# Side-chain changes in a minibinder against a DUF1579 domain-containing protein

The target is a DUF1579 domain-containing protein from Flavobacteriaceae.

Target sequence: MTKTIDSRFVGKWKGSDEGKVIPGQINFWMMHRKINGTFEIIFETHYEDGTAEQFFETGNWYVIDDVFYEYRESDEQTDAYQFEFLSPQIIQFIEINSDNENLYIFKDYKLIEN

Starting binder sequence: MRELTPEEQAEAYDIQNTNVKPIRILVRAAESADVGGKSSEDLMAIFDSLEDAAFERLDNSGLNEVVTKHWKKNARWFRQKLKSAVRKLEQ

The two are predicted to dock like this:
């Protein structure tokens, strides 16, 4: 099937796992998806001891048959997500994995560019 | 995602303190060049040992795939940080 660059995903977005994934830490991110199918993302992880770590990743994103794919250069792995635009500024993602009882669901909130 | 049971939460916090924290300490020490005379090769070997122990524990933990996958991604991020710090120490 053909990879497509769905322009609705382009731009700068922020989000958080709200501490719902890994006990004892909260992750925040700022994602920049570009029209050329690349992305840059900054993660910031906050731990209960009051410290934080920042991580940077790059890669490629694309859509095939209404499934969103994100390829990471750092580990050469691709994640797949179902998605729904709750509004033009809010995307809900559901990670596709083999464990149907445990779904990772998160939202990207678009940063408004002037 | 379903809520973790009290036993799963206790396991996750123990992994955080036993397996994740030493990795964070190693990486921060390397970034601060406070490595007690250890070579770059020594630091990477220590990281490999810590990572192996953490991954083995995660694989045997009974914690769900979302949790274990996210922690493994975190470890890979820490590996990149350590590689950068080691490169600077070799200058």
């Amino acid at each position: 099937m053909t990879k497509t660059i769905d322009s609705r995903f382009v731009g700068k977005w922020k989000g958080s796992d709200e501490g719902k994934v890994i006990p004892g830490q909260i992750n925040f991110w700022m994602m920049h998806r570009k029209i050329n199918g690349t992305f840059e993302i900054i993660f910031e992880t906050h731990y209960e001891d009051g410290t934080a770590e920042q991580f940077f990743e790059t890669g490629n994103w694309y859509v095939i048959d209404d499934v969103f794919y994100e390829y990471r250069e750092s580990d050469e792995q691709t994640d797949a997500y179902q998605f729904e635009f709750l509004s033009p500024q809010i995307i809900q993602f559901i990670e596709i994995n083999s464990d149907n009882e445990n779904l990772y669901i998160f939202k990207d909130y678009k940063l408004i560019e002037n | 995602m379903r809520e973790l049971t009290p036993e799963e939460q206790a396991e996750a916090y123990d992994i955080q303190n036993t397996n994740v924290k030493p990795i964070r300490i190693l990486v921060r020490a390397a970034e601060s060049a406070d490595v007690g005379g250890k070579s770059s090769e020594d630091l990477m070997a220590i990281f490999d040992s810590l990572e192996d122990a953490a991954f083995e524990r995660l694989d045997n933990s009974g914690l769900n795939e979302v949790v274990t996958k996210h922690w493994k991604k975190n470890a890979r991020w820490f590996r990149q940080k350590l590689k950068s710090a080691v490169r600077k120490l070799e200058q």

Every structure and every effect on binding described here is computed, not measured.

## 1. M1R and A12Q

Changing the binder's N-terminal residue (M1R) and helix 1 (A12Q) is predicted to be strongly deleterious. In the starting design, Met1 touches target Val21 and forms a backbone hydrogen bond with Leu103, while Ala12 rests against target Pro23. Larger polar residues may suit these nonpolar surfaces poorly, but the variant cannot be placed reliably, so its contacts are unknown.

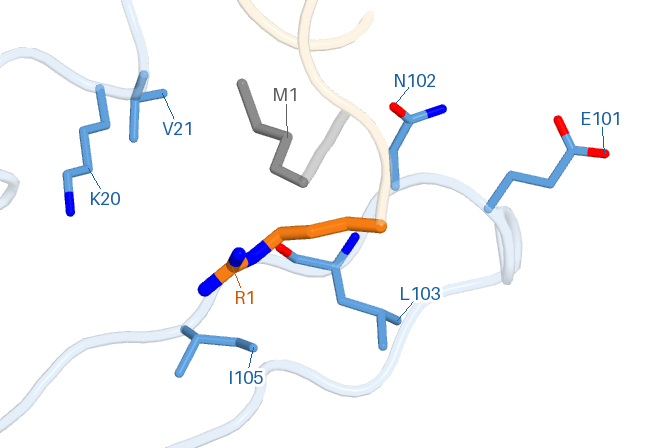
M1R overlaid on the earlier pose near target Val21 and Leu103, with the old side chain gray, the new one orange and target residues blue. Each close-up shows one of several predicted models, with close polar atoms joined by dashes; the text counts only contacts that most of the models share.

## 2. R24Y

Predicted affinity decreases sharply with R24Y in helix 1. Arg24 lies against target Tyr47, forms a salt bridge with Asp49 and hydrogen-bonds to Thr51. Tyrosine hydrogen-bonds to Asp49 and Thr51 but gives up the charge and the Tyr47 contact. Binder His70 also loses target Val21 and Tyr104, suggesting a wider disturbance.

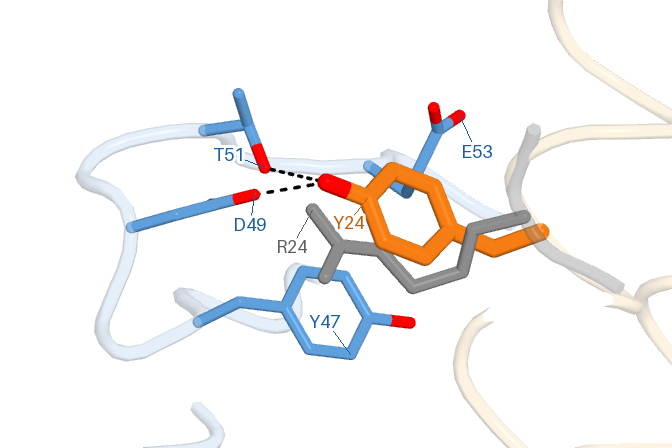
R24Y with target Tyr47, Asp49, Thr51 and Glu53.

## 3. A12Q

On its own, A12Q is disfavored by the calculation. Glutamine still touches target Pro23, but binder Arg24 switches from target Asp49 to Glu53, and binder Asn74 loses its hydrogen bond to target Gln25. The longer side chain may shift the binder. The penalty is milder than in design 1, implying that M1R contributes there.

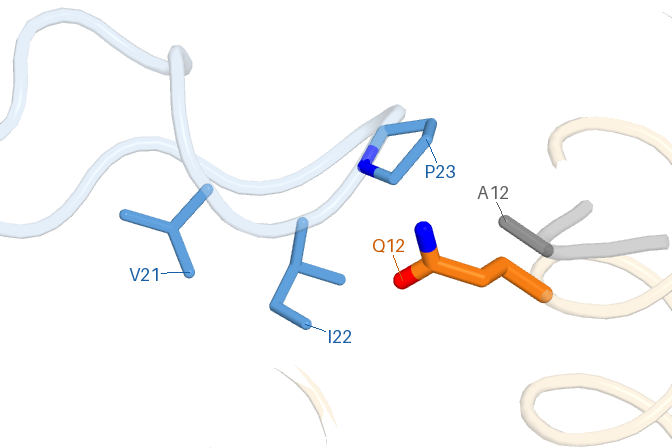
A12Q with target Val21, Ile22 and Pro23.

## 4. K81E

K81E, in helix 3, is predicted to be deleterious. Lys81 forms a salt bridge with target Glu53 and a hydrogen bond to the Gln54 backbone. Glutamate keeps only the contact with target Phe55 and brings a negative charge beside Glu53, probably turning attraction into repulsion.

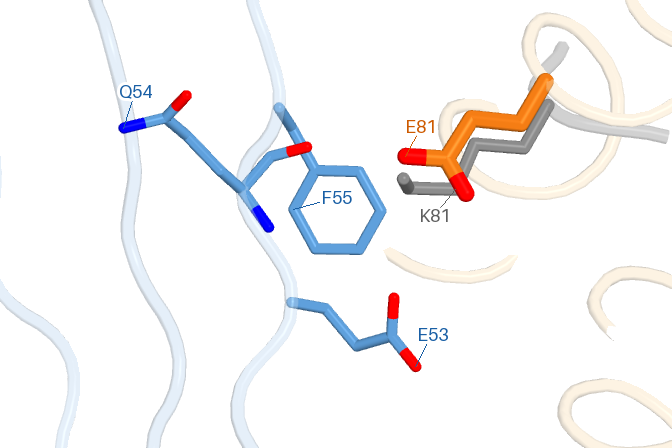
K81E with target Glu53, Gln54 and Phe55.

## 5. H70V and K73W

Combining H70V and K73W in helix 3 causes a large decrease in predicted affinity. His70 normally nestles among target Val21, Ile22 and Tyr104, while Lys73 pairs with target Asp79. Valine may be too short and tryptophan cannot form the salt bridge, but no dependable binding arrangement emerges, and this design cannot separate the two changes.

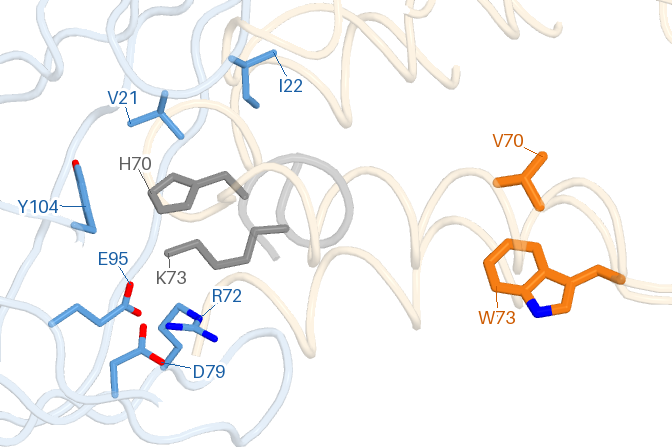
H70V and K73W overlaid on the earlier pose near target Val21, Ile22, Asp79 and Tyr104.

## 6. E65L and K69S

The calculation disfavors E65L with K69S, both in helix 3. Glu65 hydrogen-bonds to target Ser98 and the Asp99 backbone, and Lys69 bridges to target Asp79 and Glu95. Neither replacement maintains contact with the target. Leucine's side chain cannot hydrogen-bond and serine is short and uncharged, so either could explain the loss.

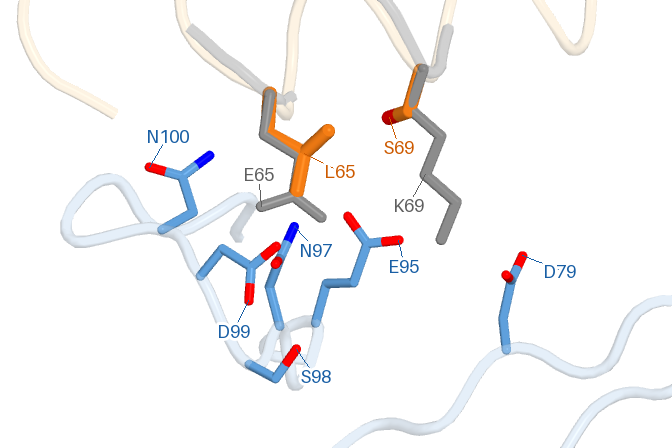
E65L and K69S with target Asp79, Glu95, Ser98 and Asp99.

## 7. W71F

W71F, in helix 3, is predicted to be beneficial. Both rings rest against target Ile22. Binder Gln16 now reaches Ile22 too, while binder Asn74 loses its hydrogen bond to target Gln25. The smaller ring may allow a closer fit, although the contacts do not clearly explain the gain. This design becomes the current lead.

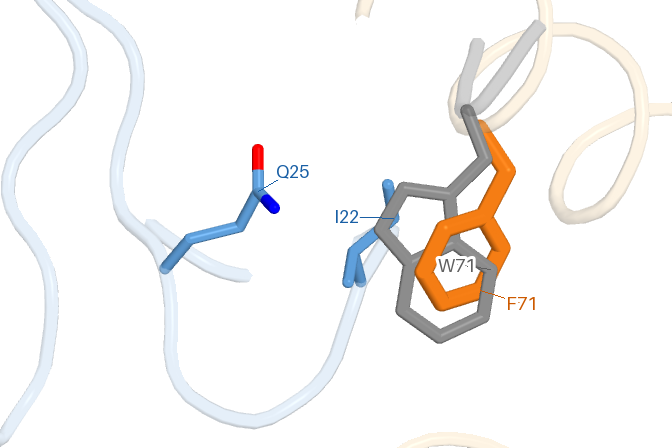
W71F with target Ile22 and Gln25.

## 8. R24K and K73E

With R24K and K73E added to the current lead, predicted affinity decreases. Lys24 reproduces arginine's contacts with target Tyr47, Asp49 and Thr51. Glu73 relieves the positive-charge crowding near target Arg72 but replaces the Asp79 salt bridge with opposing negative charges. That repulsion is the likelier cause, though neither change is tested alone.

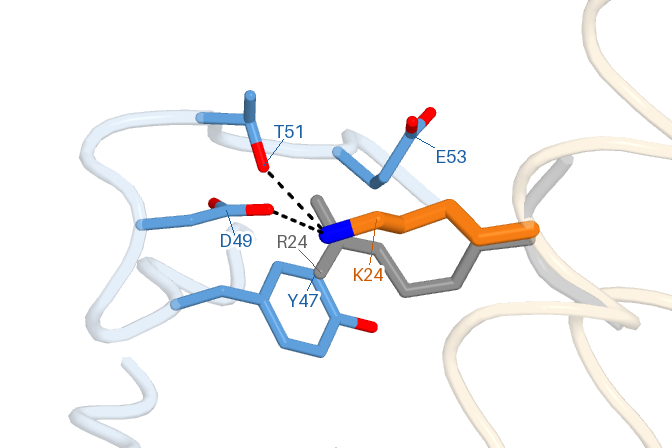
R24K with target Tyr47, Asp49, Thr51 and Glu53.

## 9. Q9D

Q9D, in helix 1, is strongly disfavored by the calculation. Gln9 touches target Pro23 in the current lead, whereas the variant has no trustworthy position on the target. A short, charged side chain may fit poorly beside proline, but this modest contact does not explain so large an effect.

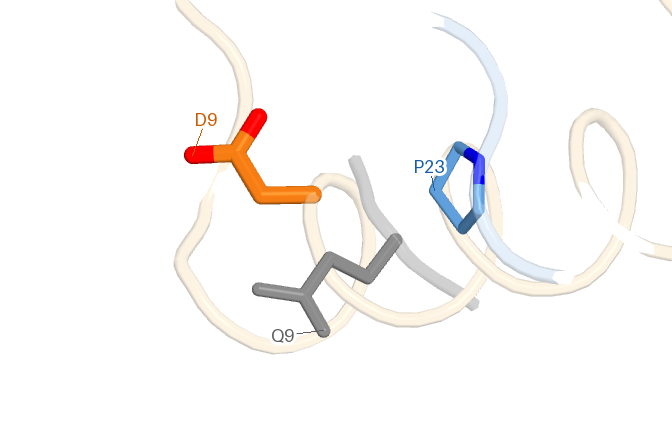
Q9D overlaid on the earlier pose beside target Pro23.

## 10. F78Y

F78Y, in helix 3, is predicted to be neutral. The ring stays against target Glu53 and Phe55, and the added hydroxyl hydrogen-bonds to target Tyr47. Binder Arg24 loses its salt bridge to target Asp49, possibly offsetting the new bond. The current lead keeps Phe78.

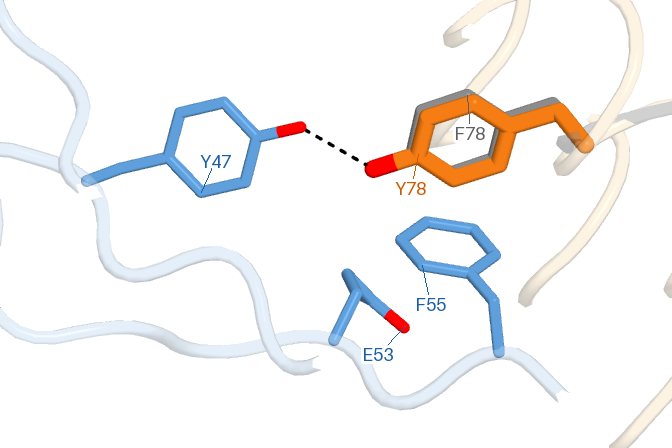
F78Y with target Tyr47, Glu53 and Phe55.

## 11. H70V and F71W

Predicted affinity decreases steeply with H70V and F71W, and the binding arrangement becomes uncertain. Because F71W restores the original tryptophan, this is simply the starting design plus H70V. Replacing His70 is therefore enough to unsettle that modelled complex, probably because valine cannot span target Val21, Ile22 and Tyr104 as the ring does.

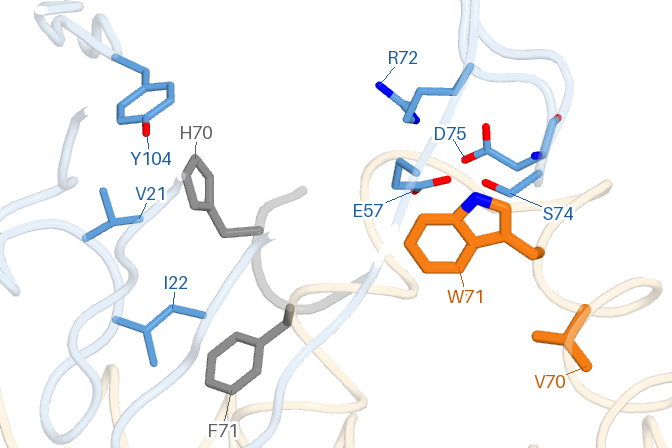
H70V and F71W overlaid on the earlier pose near target Val21, Ile22 and Tyr104.

## 12. Y13L

Y13L, in helix 1, is predicted to be deleterious. Tyr13 covers target Pro23, Gly24 and Glu48 and hydrogen-bonds to Glu48. Leucine reaches only Pro23, and neighboring binder Gln16 trades target Ile22 and Gln25 for Tyr47. Tyrosine's length and hydroxyl both appear useful.

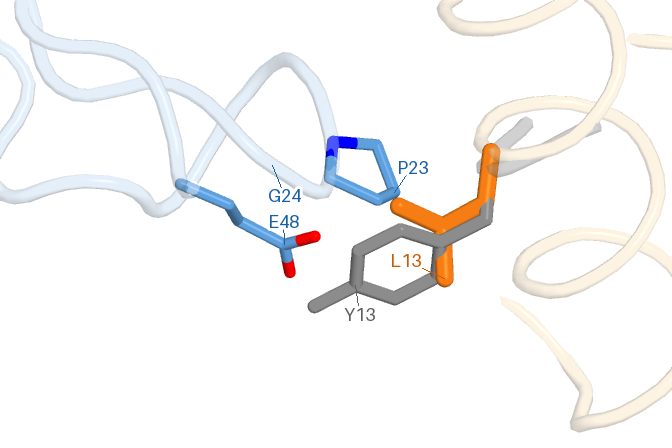
Y13L with target Pro23, Gly24 and Glu48.

## 13. F78V

The calculation disfavors F78V. Valine keeps the contact with target Phe55 but no longer reaches Glu53, and binder Arg24 again loses target Asp49. Since tyrosine is tolerated here, this strand surface seems to prefer a broad aromatic ring to a small branched side chain.

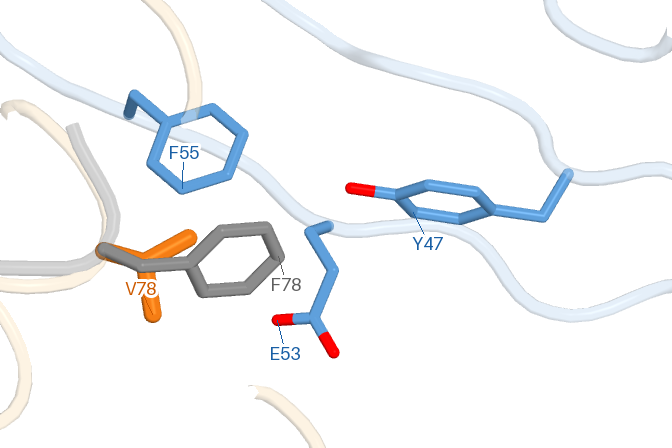
F78V with target Tyr47, Glu53 and Phe55.

## 14. N74F and W77M

Predicted affinity increases with N74F and W77M in helix 3. Asn74 only grazes the target, whereas phenylalanine settles against target Ile22, Asn27 and Phe55. Met77 keeps tryptophan's contacts with target Phe43, Phe55 and Glu57, without the hydrogen bond to Glu57. Binder Lys73 loses its salt bridge to target Asp79. Better filling of the surface around Phe55 may outweigh these losses, but neither change can be credited alone. Both join the current lead.

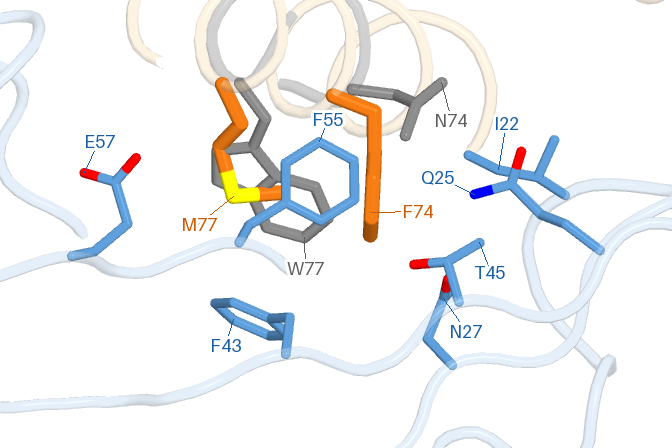
N74F and W77M with target Ile22, Asn27, Phe43, Phe55 and Glu57.

## 15. A12L and Y13W

Together, A12L and Y13W are predicted to be highly deleterious. Leu12 adds target Ile22 to alanine's Pro23 contact. Trp13 touches target Gly24 and Glu48 but loses Pro23 and the Glu48 hydrogen bond. The added bulk may fit this loop poorly, consistent with A12Q, and the missing bond echoes Y13L. Their separate contributions are unknown.

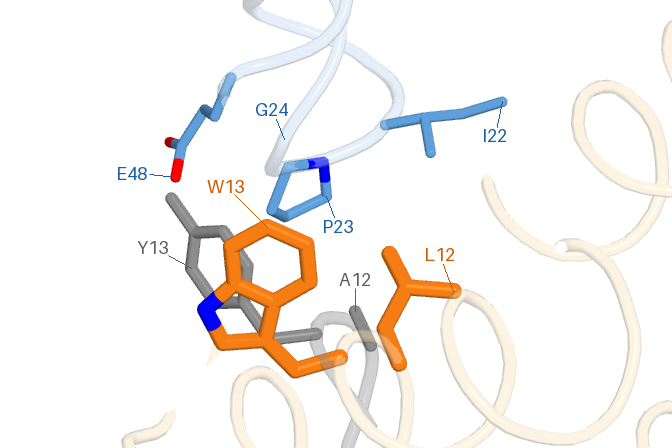
A12L and Y13W with target Ile22, Pro23, Gly24 and Glu48.

## 16. Q80N

Q80N, in helix 3, is favored by the calculation. Gln80 hydrogen-bonds to the backbone of target Ser74. The shorter asparagine still touches Ser74 but bonds to target Glu57, perhaps replacing the bond lost with Trp77. Binder Lys69 and His70 also gain contacts with target Asn97 and Glu95, respectively, while binder Met1 leaves target Val21. The change is carried forward.

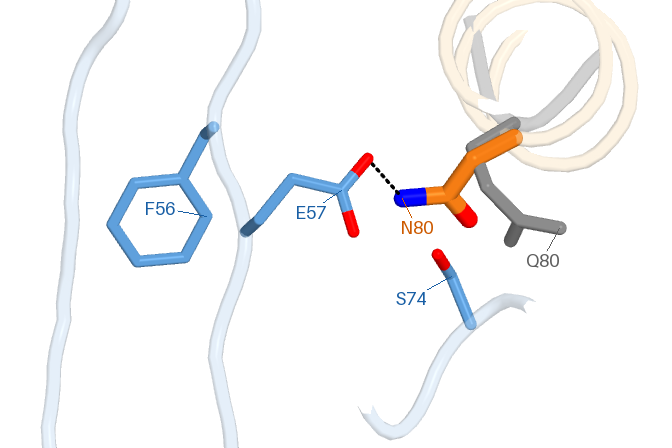
Q80N with target Phe56, Glu57 and Ser74.

## What the predictions favor

Design 16 is the best overall, carrying W71F, N74F, W77M and Q80N. Its interface is modelled with confidence, and its predicted affinity is far higher than that of the starting design.

Final binder sequence: MRELTPEEQAEAYDIQNTNVKPIRILVRAAESADVGGKSSEDLMAIFDSLEDAAFERLDNSGLNEVVTKHFKKFARMFRNKLKSAVRKLEQ

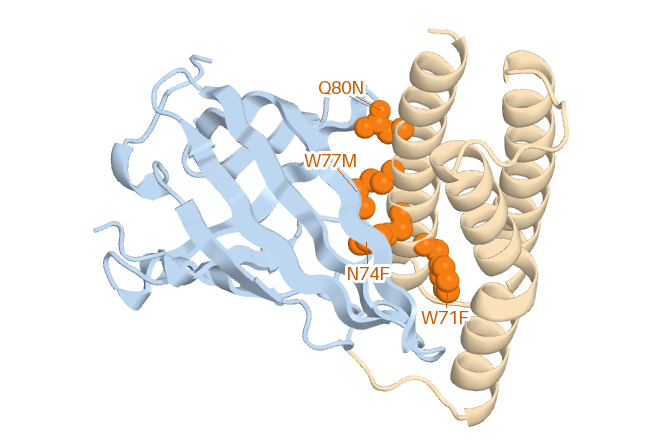
The final complex, with the target pale blue, the binder pale orange and side chains that differ from the start as orange spheres.

The predictions favor a largely nonpolar center on binder helix 3. His70 spans target Val21, Ile22 and Tyr104, and Phe71 meets Ile22. The Phe74 and Met77 pair, with an aromatic ring at position 78, covers target Phe55.

Around this center, the target's acidic residues favor positive charges and hydrogen-bond donors on the binder: Arg24 at Asp49, Lys81 at Glu53, Asn80 at Glu57 and probably Lys69 at Asp79 and Glu95. Binder Glu65 may help by bonding to the target's Ser98 loop. Beside target Pro23, the calculation prefers binder Gln9, a small Ala12 and a Tyr13 that reaches target Glu48.

The changes to avoid are acidic residues at binder positions 9, 81 and probably 73, extra bulk at 12, tyrosine at 24, and smaller aliphatic side chains in place of the rings at 13, 70 and 78.